Nanobody changes against a DUF4160 domain-containing protein, one mutant at a time

The target is a DUF4160 domain-containing protein from Bacteroidota.

Target sequence: MPKLAIYKTLVFFLYAYDLSERMHVHVSNTKSRKGKSAKIWLDTLEVFEQGSLTSKEINTEVKLLEKYGPQIAKRITEFATEGKINVLHLS

Starting nanobody, numbered sequentially along the chain: QVQLQESGGGLVQAGDSLRLSCTTSGSISSFVTVGWFRQAPGEEREFGASINDDGEIKYADSVKGRFTISRDNAKNTVYLQMNSLKAEDTAVYYCAALELIRRGGLHLKLYWGQGTQVTVSS

Everything said here about structure and binding is computed; none of it has been measured.

1. Applied to the template, which at this point is the starting nanobody, H107->Y is predicted to favor binding. Position 107 is in CDR3. The original histidine packs against target E21 and R22, and its side chain hydrogen-bonds to the backbone of R22. The tyrosine keeps the packing on both residues but loses that hydrogen bond. A likely reason for the net gain is that the larger aromatic ring offers more surface to the same two neighbors. Y107 goes into the template.

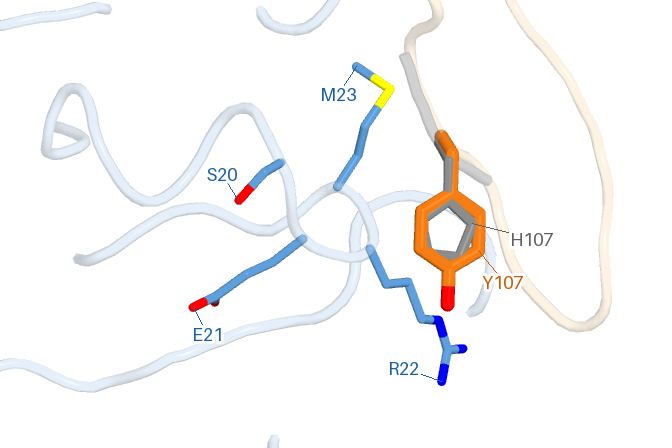
Close-up of H107->Y on the binder, with the old side chain in gray, the new one in orange and target residues S20, E21, R22 and M23 in blue. Dashes in these pictures mark polar contacts in a single prediction; the text counts only contacts that most of the models share.

2. Here L100->I + L110->F is predicted to raise binding. Both positions are in CDR3. L100 has only a marginal contact with target M23, while I100 packs against it properly. L110 has no steady contact with the target, and F110 now packs on A80. Around them, binder F47 picks up T81, while binder T33 and L98 let go of it. The new hydrophobic contacts probably outweigh the lost ones, but this mutant can't say which change matters more. Both are carried forward.

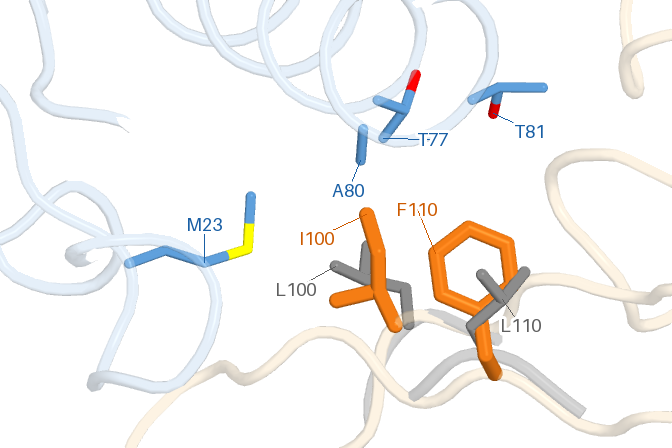
Close-up of L100->I and L110->F on the binder, with target residues M23, T77, A80 and T81.

3. For binding to the target, L106->K is predicted to be very harmful. L106, in CDR3, packs on target M23 and D43, and its backbone hydrogen-bonds to the backbone of M23 and to D43. With lysine there, the model no longer settles on a trustworthy placement, so there are no new contacts to compare. Lysine's charge could in principle suit D43, but it is probably a poor replacement for a greasy side chain resting on M23. The template keeps L106.

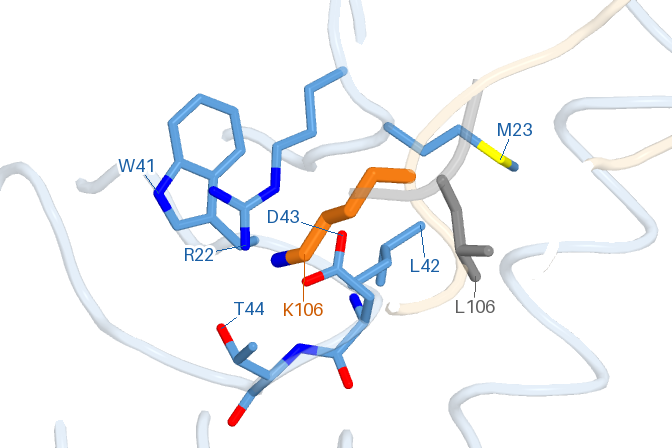
Close-up of L106->K on the binder, laid onto the earlier design's pose, with target residues R22, M23, W41, L42, D43 and T44.

4. Regarding the target, the Y107->G mutant is predicted to be a much worse binder than the template. This is the CDR3 position from the first mutant, where Y107 packs on target E21 and R22. Glycine has no side chain to do that job, and the predicted complex loses its confident arrangement. The simplest inference is that the interface needs the bulk of the ring here. Y107 stays.

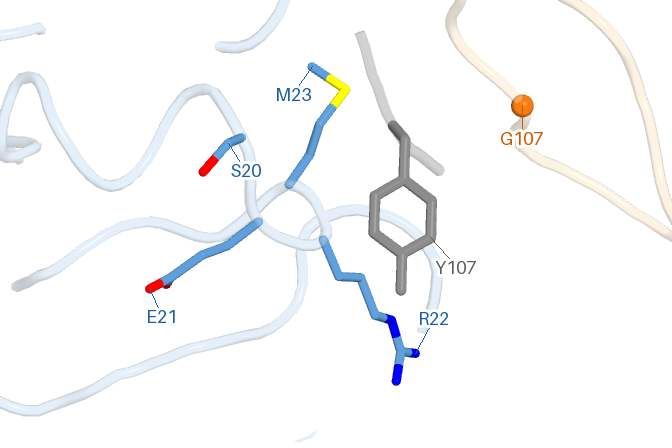
Close-up of Y107->G on the binder, laid onto the earlier design's pose, with target residues S20, E21, R22 and M23.

5. N52->A + L108->F vs. the template: much weaker, by prediction. N52 in CDR2 sits near target K74 with hardly any contact, and A52 does no better. In CDR3, L108 packs on M23, whereas F108 reaches L19, M23, I76 and T77. Meanwhile binder L98 loses its packing on T77. On paper the phenylalanine gains more than the interface gives up, so the contacts don't really explain the size of the drop. With two changes made together, neither can be blamed alone. Neither is kept.

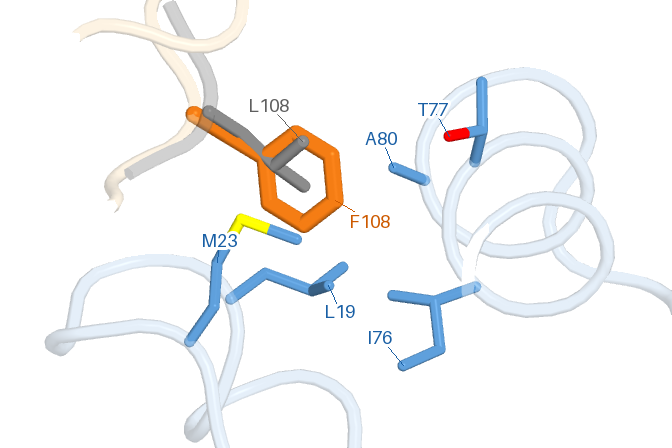
Close-up of L108->F on the binder, with target residues L19, M23, I76, T77 and A80.

6. L106->G is predicted to weaken binding to the target severely. The template's L106 packs on target M23 and D43 while its backbone hydrogen-bonds to both. Glycine still has a backbone, but it has no side chain to cover M23, and the model can't place the complex with any confidence. Losing the hydrophobic side chain is the likely problem. L106 remains in the template.

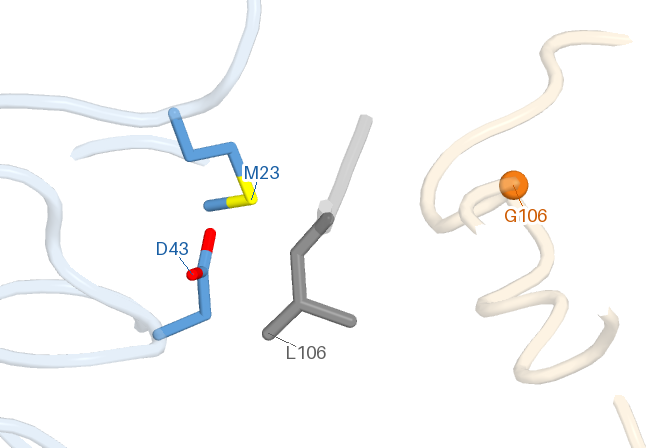
Close-up of L106->G on the binder, laid onto the earlier design's pose, with target residues M23 and D43.

7. Applied to the template, N52->E is predicted to favor binding. The asparagine, in CDR2, has only a glancing contact with target K74. The glutamate forms a salt bridge with K74 and packs on E78. It also brings a negative charge close to E78 and E82, which should cost something. The inference is that pairing with the lysine more than pays for that crowding. E52 joins the template.

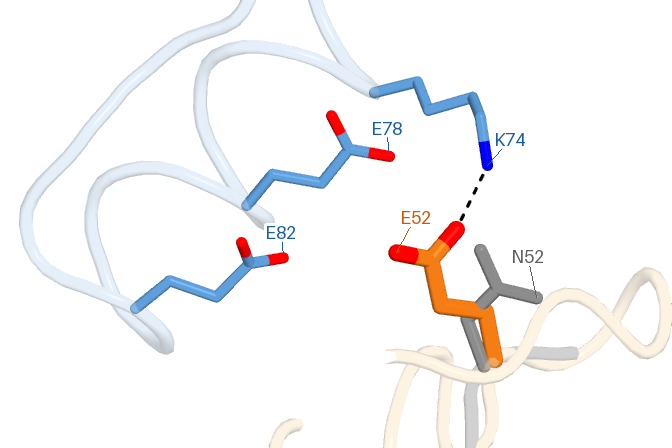
Close-up of N52->E on the binder, with target residues K74, E78 and E82.

8. Here L106->I is predicted to lower binding drastically. It's a subtle swap: isoleucine has the same number of carbons as leucine and is just as greasy, but it branches closer to the backbone. L106 packs on target M23 and D43, with backbone hydrogen bonds to both. The isoleucine version has no reliable predicted pose, so hydrophobicity alone doesn't seem to be enough; side-chain shape probably counts too. The template is unchanged.

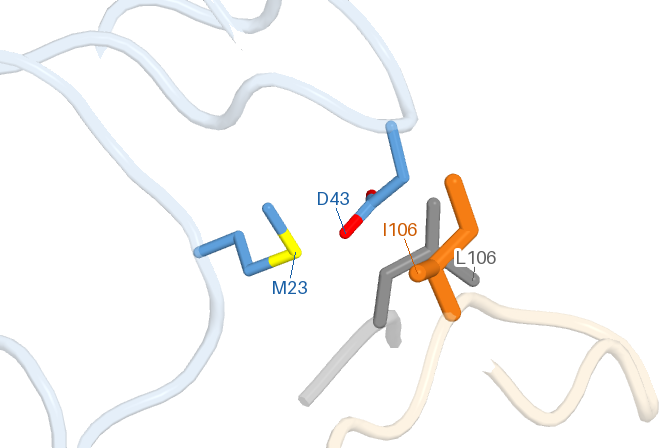
Close-up of L106->I on the binder, laid onto the earlier design's pose, with target residues M23 and D43.

9. For binding to the target, D54->G is predicted to be very harmful. D54, in CDR2, forms a salt bridge with target K74. Glycine has no charge to offer, and the confident placement disappears. Binder E52 and E56 also pair with K74 in the template, yet they don't appear able to cover for the missing aspartate. The lost negative charge is the plainest explanation. D54 stays.

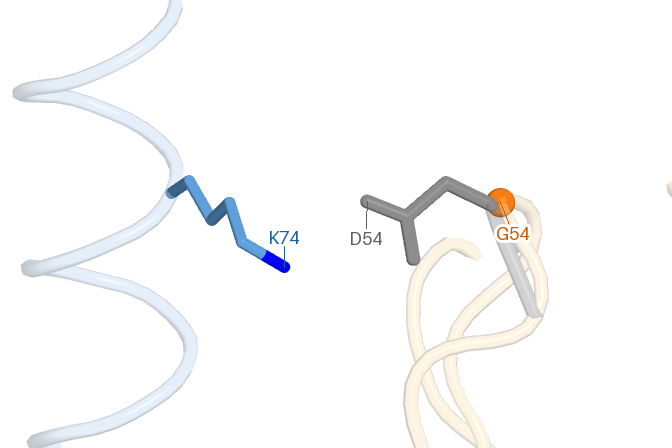
Close-up of D54->G on the binder, laid onto the earlier design's pose, with target residue K74.

10. Regarding the target, the L106->V mutant is predicted to be a far worse binder than the template. Valine is hydrophobic like leucine, but smaller and branched right next to the backbone. The leucine's packing on target M23 and D43, and its backbone hydrogen bonds to them, can't be followed into the mutant, because the model gives no dependable complex. The smaller side chain probably fills the site less well. L106 is retained.

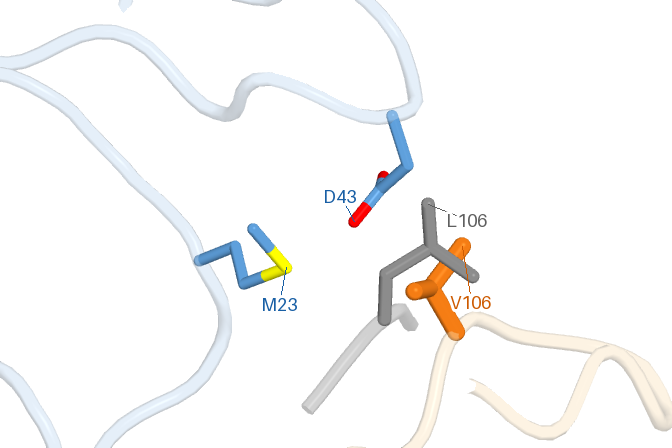
Close-up of L106->V on the binder, laid onto the earlier design's pose, with target residues M23 and D43.

11. V32->L + Y107->K vs. the template: much weaker, again by prediction. V32 in CDR1 packs on target T77, and Y107 in CDR3 packs on E21 and R22. The model has no firm placement for the double mutant. A lysine at 107 gives up the aromatic ring and puts a positive charge near R22, though E21 could partly offset that. The V32 change may contribute as well, and this mutant can't separate the two. Both original residues stay.

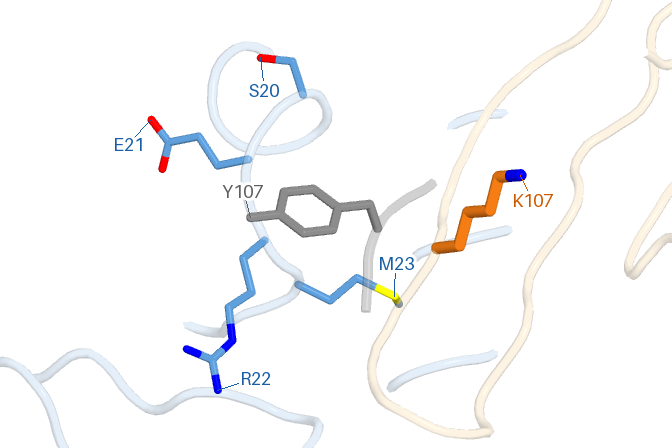
Close-up of Y107->K on the binder, laid onto the earlier design's pose, with target residues S20, E21, R22 and M23.

12. L106->P is predicted to weaken binding to the target severely. In the template, this residue contributes both packing on target M23 and D43 and backbone hydrogen bonds to them. Proline restricts the backbone and has a different side-chain shape, so either contribution could suffer. The prediction doesn't show which, since it yields no confident complex. The template keeps its leucine.

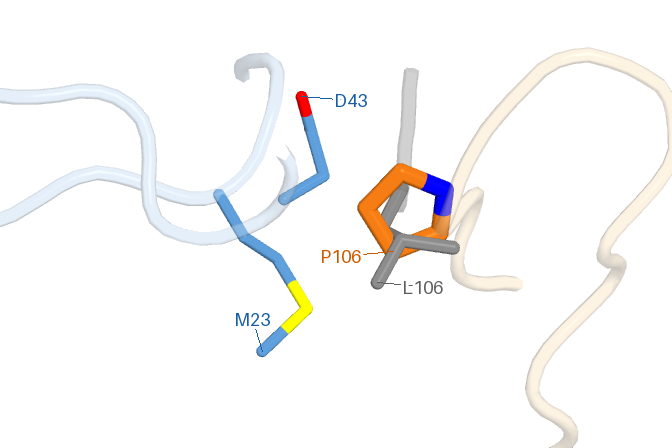
Close-up of L106->P on the binder, laid onto the earlier design's pose, with target residues M23 and D43.

13. Applied to the template, L98->W is predicted to disfavor binding strongly. L98 is in CDR3 and packs on target T77. Tryptophan is also hydrophobic, but far bulkier, and the model can't settle on a pose with it in place. The likely inference is that there isn't room for a side chain that size. L98 stays.

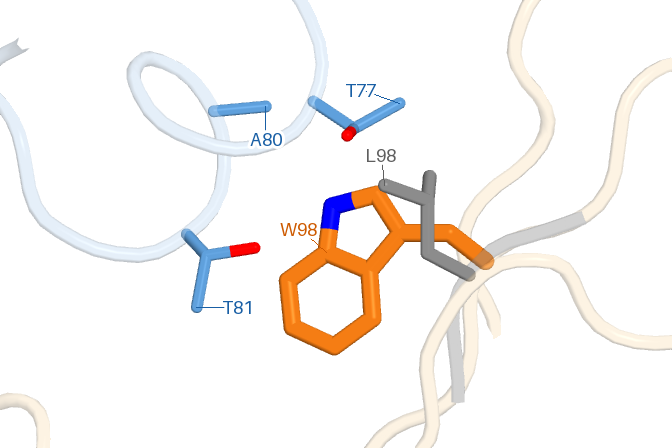
Close-up of L98->W on the binder, with target residues T77, A80 and T81.

14. Here F110->L is predicted to lower binding by a large margin. This puts the starting residue back at a CDR3 position changed earlier. F110 packs on target A80; L110 makes no steady contact. Binder F47 also loses T81 and E52 loses its packing on E78, while T33 gains T81. Since this is a single change, it isolates F110 as important in the current template, probably because the larger aromatic side chain reaches A80. It says nothing about I100, which was introduced alongside it. F110 stays.

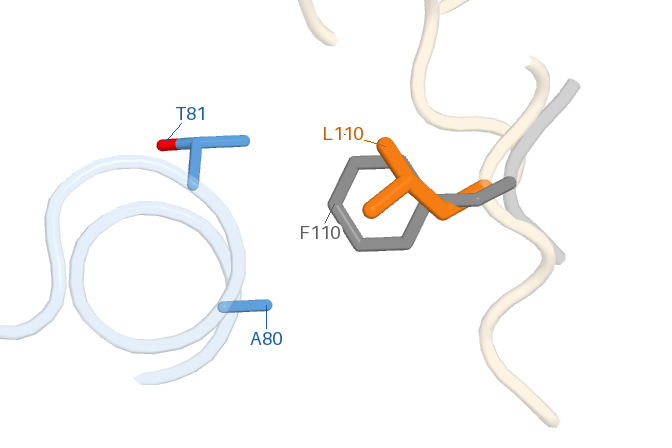
Close-up of F110->L on the binder, with target residues A80 and T81.

15. For binding to the target, S50->G is predicted to be inconsequential. S50, in CDR2, has a slight contact with target T81, and the glycine has none to speak of. Binder T33, L98 and F110 all gain packing on T81, but that doesn't turn into a predicted advantage. The serine was contributing little, so losing it probably costs little. The template keeps S50.

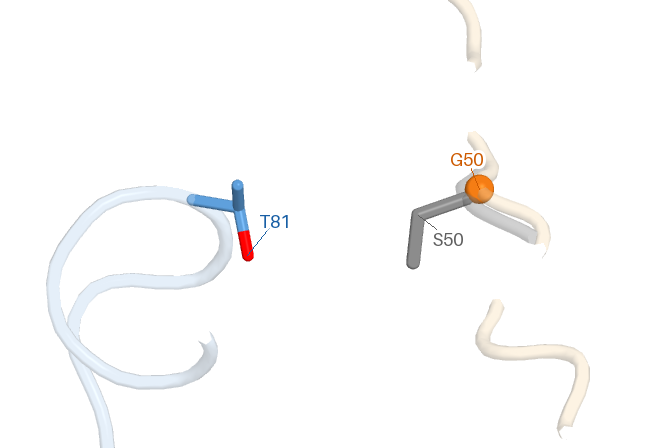
Close-up of S50->G on the binder, with target residue T81.

16. Regarding the target, the Y107->S mutant is predicted to be a much worse binder than the template. Tyrosine packs on target E21 and R22. Serine keeps a hydroxyl group but loses the ring, and no trustworthy arrangement comes out of the model. That suggests a small polar group can't stand in for the aromatic surface. Y107 is kept.

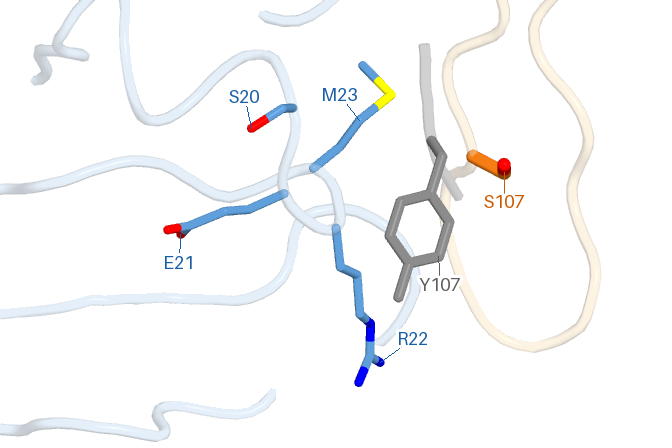
Close-up of Y107->S on the binder, laid onto the earlier design's pose, with target residues S20, E21, R22 and M23.

17. L106->K vs. the template: much weaker, as computed. This is the same change as in mutant 3, now tested with E52 present. L106 still has its packing on target M23 and D43 and its backbone hydrogen bonds to both, and the lysine version still lacks a confident pose. The extra salt bridge at K74 doesn't rescue it, and a charged side chain remains a likely mismatch for M23. L106 stays.

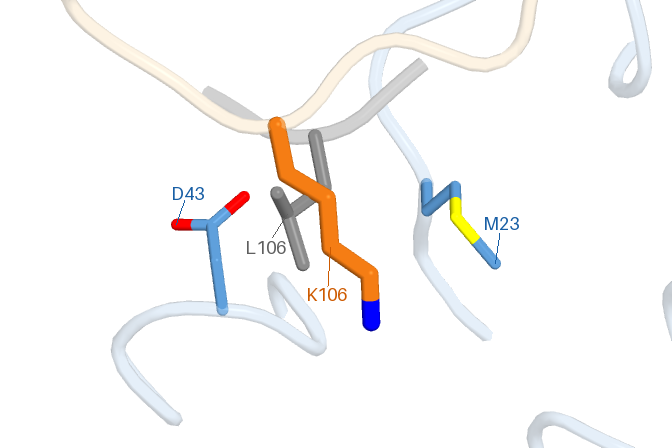
Close-up of L106->K on the binder, laid onto the earlier design's pose and this time with target residues M23 and D43.

18. G105->S + L106->F is predicted to weaken binding to the target severely. G105 has only slight contact with target R22 and D43, while its CDR3 neighbor L106 packs on M23 and D43 and hydrogen-bonds to both through its backbone. The double mutant has no dependable placement. Phenylalanine is hydrophobic but larger than leucine, so a poor fit is plausible, though the serine could share the blame. Neither change is adopted.

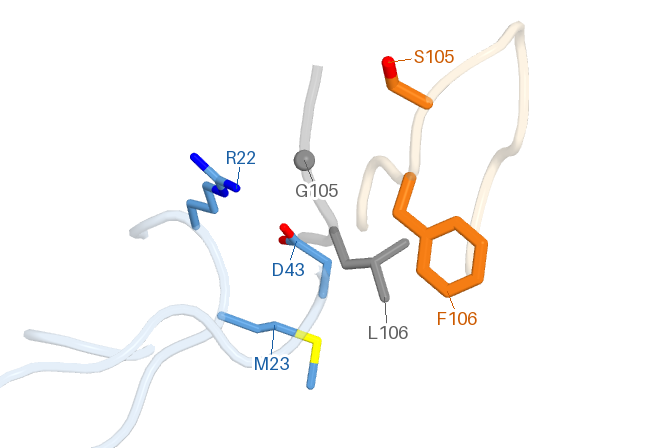
Close-up of G105->S and L106->F on the binder, laid onto the earlier design's pose, with target residues R22, M23 and D43.

The best design overall is therefore the template from mutant 7, carrying H107->Y, L100->I, L110->F and N52->E. It is predicted to bind far better than the starting nanobody, with a confident modelled interface.

Final nanobody sequence: QVQLQESGGGLVQAGDSLRLSCTTSGSISSFVTVGWFRQAPGEEREFGASIEDDGEIKYADSVKGRFTISRDNAKNTVYLQMNSLKAEDTAVYYCAALEIIRRGGLYLKFYWGQGTQVTVSS

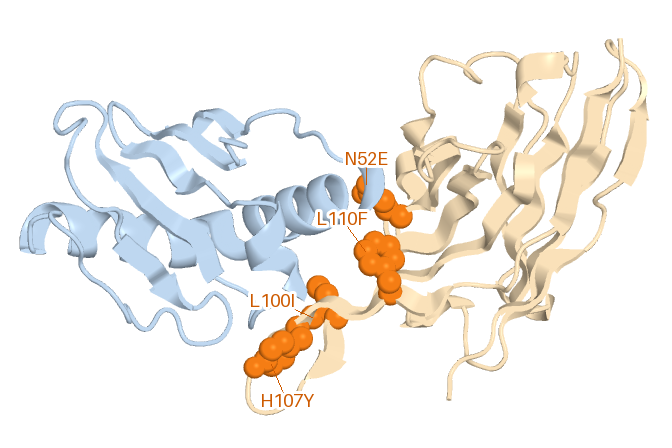
The whole final complex, with the target in pale blue, the binder in pale orange and the side chains that differ from the start shown as orange spheres.

So what does this target want from a binder? The predictions favor leucine at 106, set against target M23 and D43. Lysine, glycine, isoleucine, valine and proline all fare far worse there, as does phenylalanine, although that one was tested only together with G105->S. At 107, they favor an aromatic side chain over E21 and R22: tyrosine beats histidine, glycine and serine do badly, and lysine fails in a double mutant.

Around target K74, they favor negative charge. D54 looks essential, and E52 helps despite sitting near E78 and E82. Those two acidic residues are a reason not to add negative charge carelessly; binder K58 already pairs with both.

Along the T77 and A80 stretch, the predictions favor hydrophobic side chains of the right size: leucine rather than tryptophan at 98, and phenylalanine rather than leucine at 110. I100 comes with the improved design, but its own share is untested. Leaving V32 and L108 alone is the cautious choice, since changes there failed only in combination with others. Position 50 looks tolerant, at least of glycine.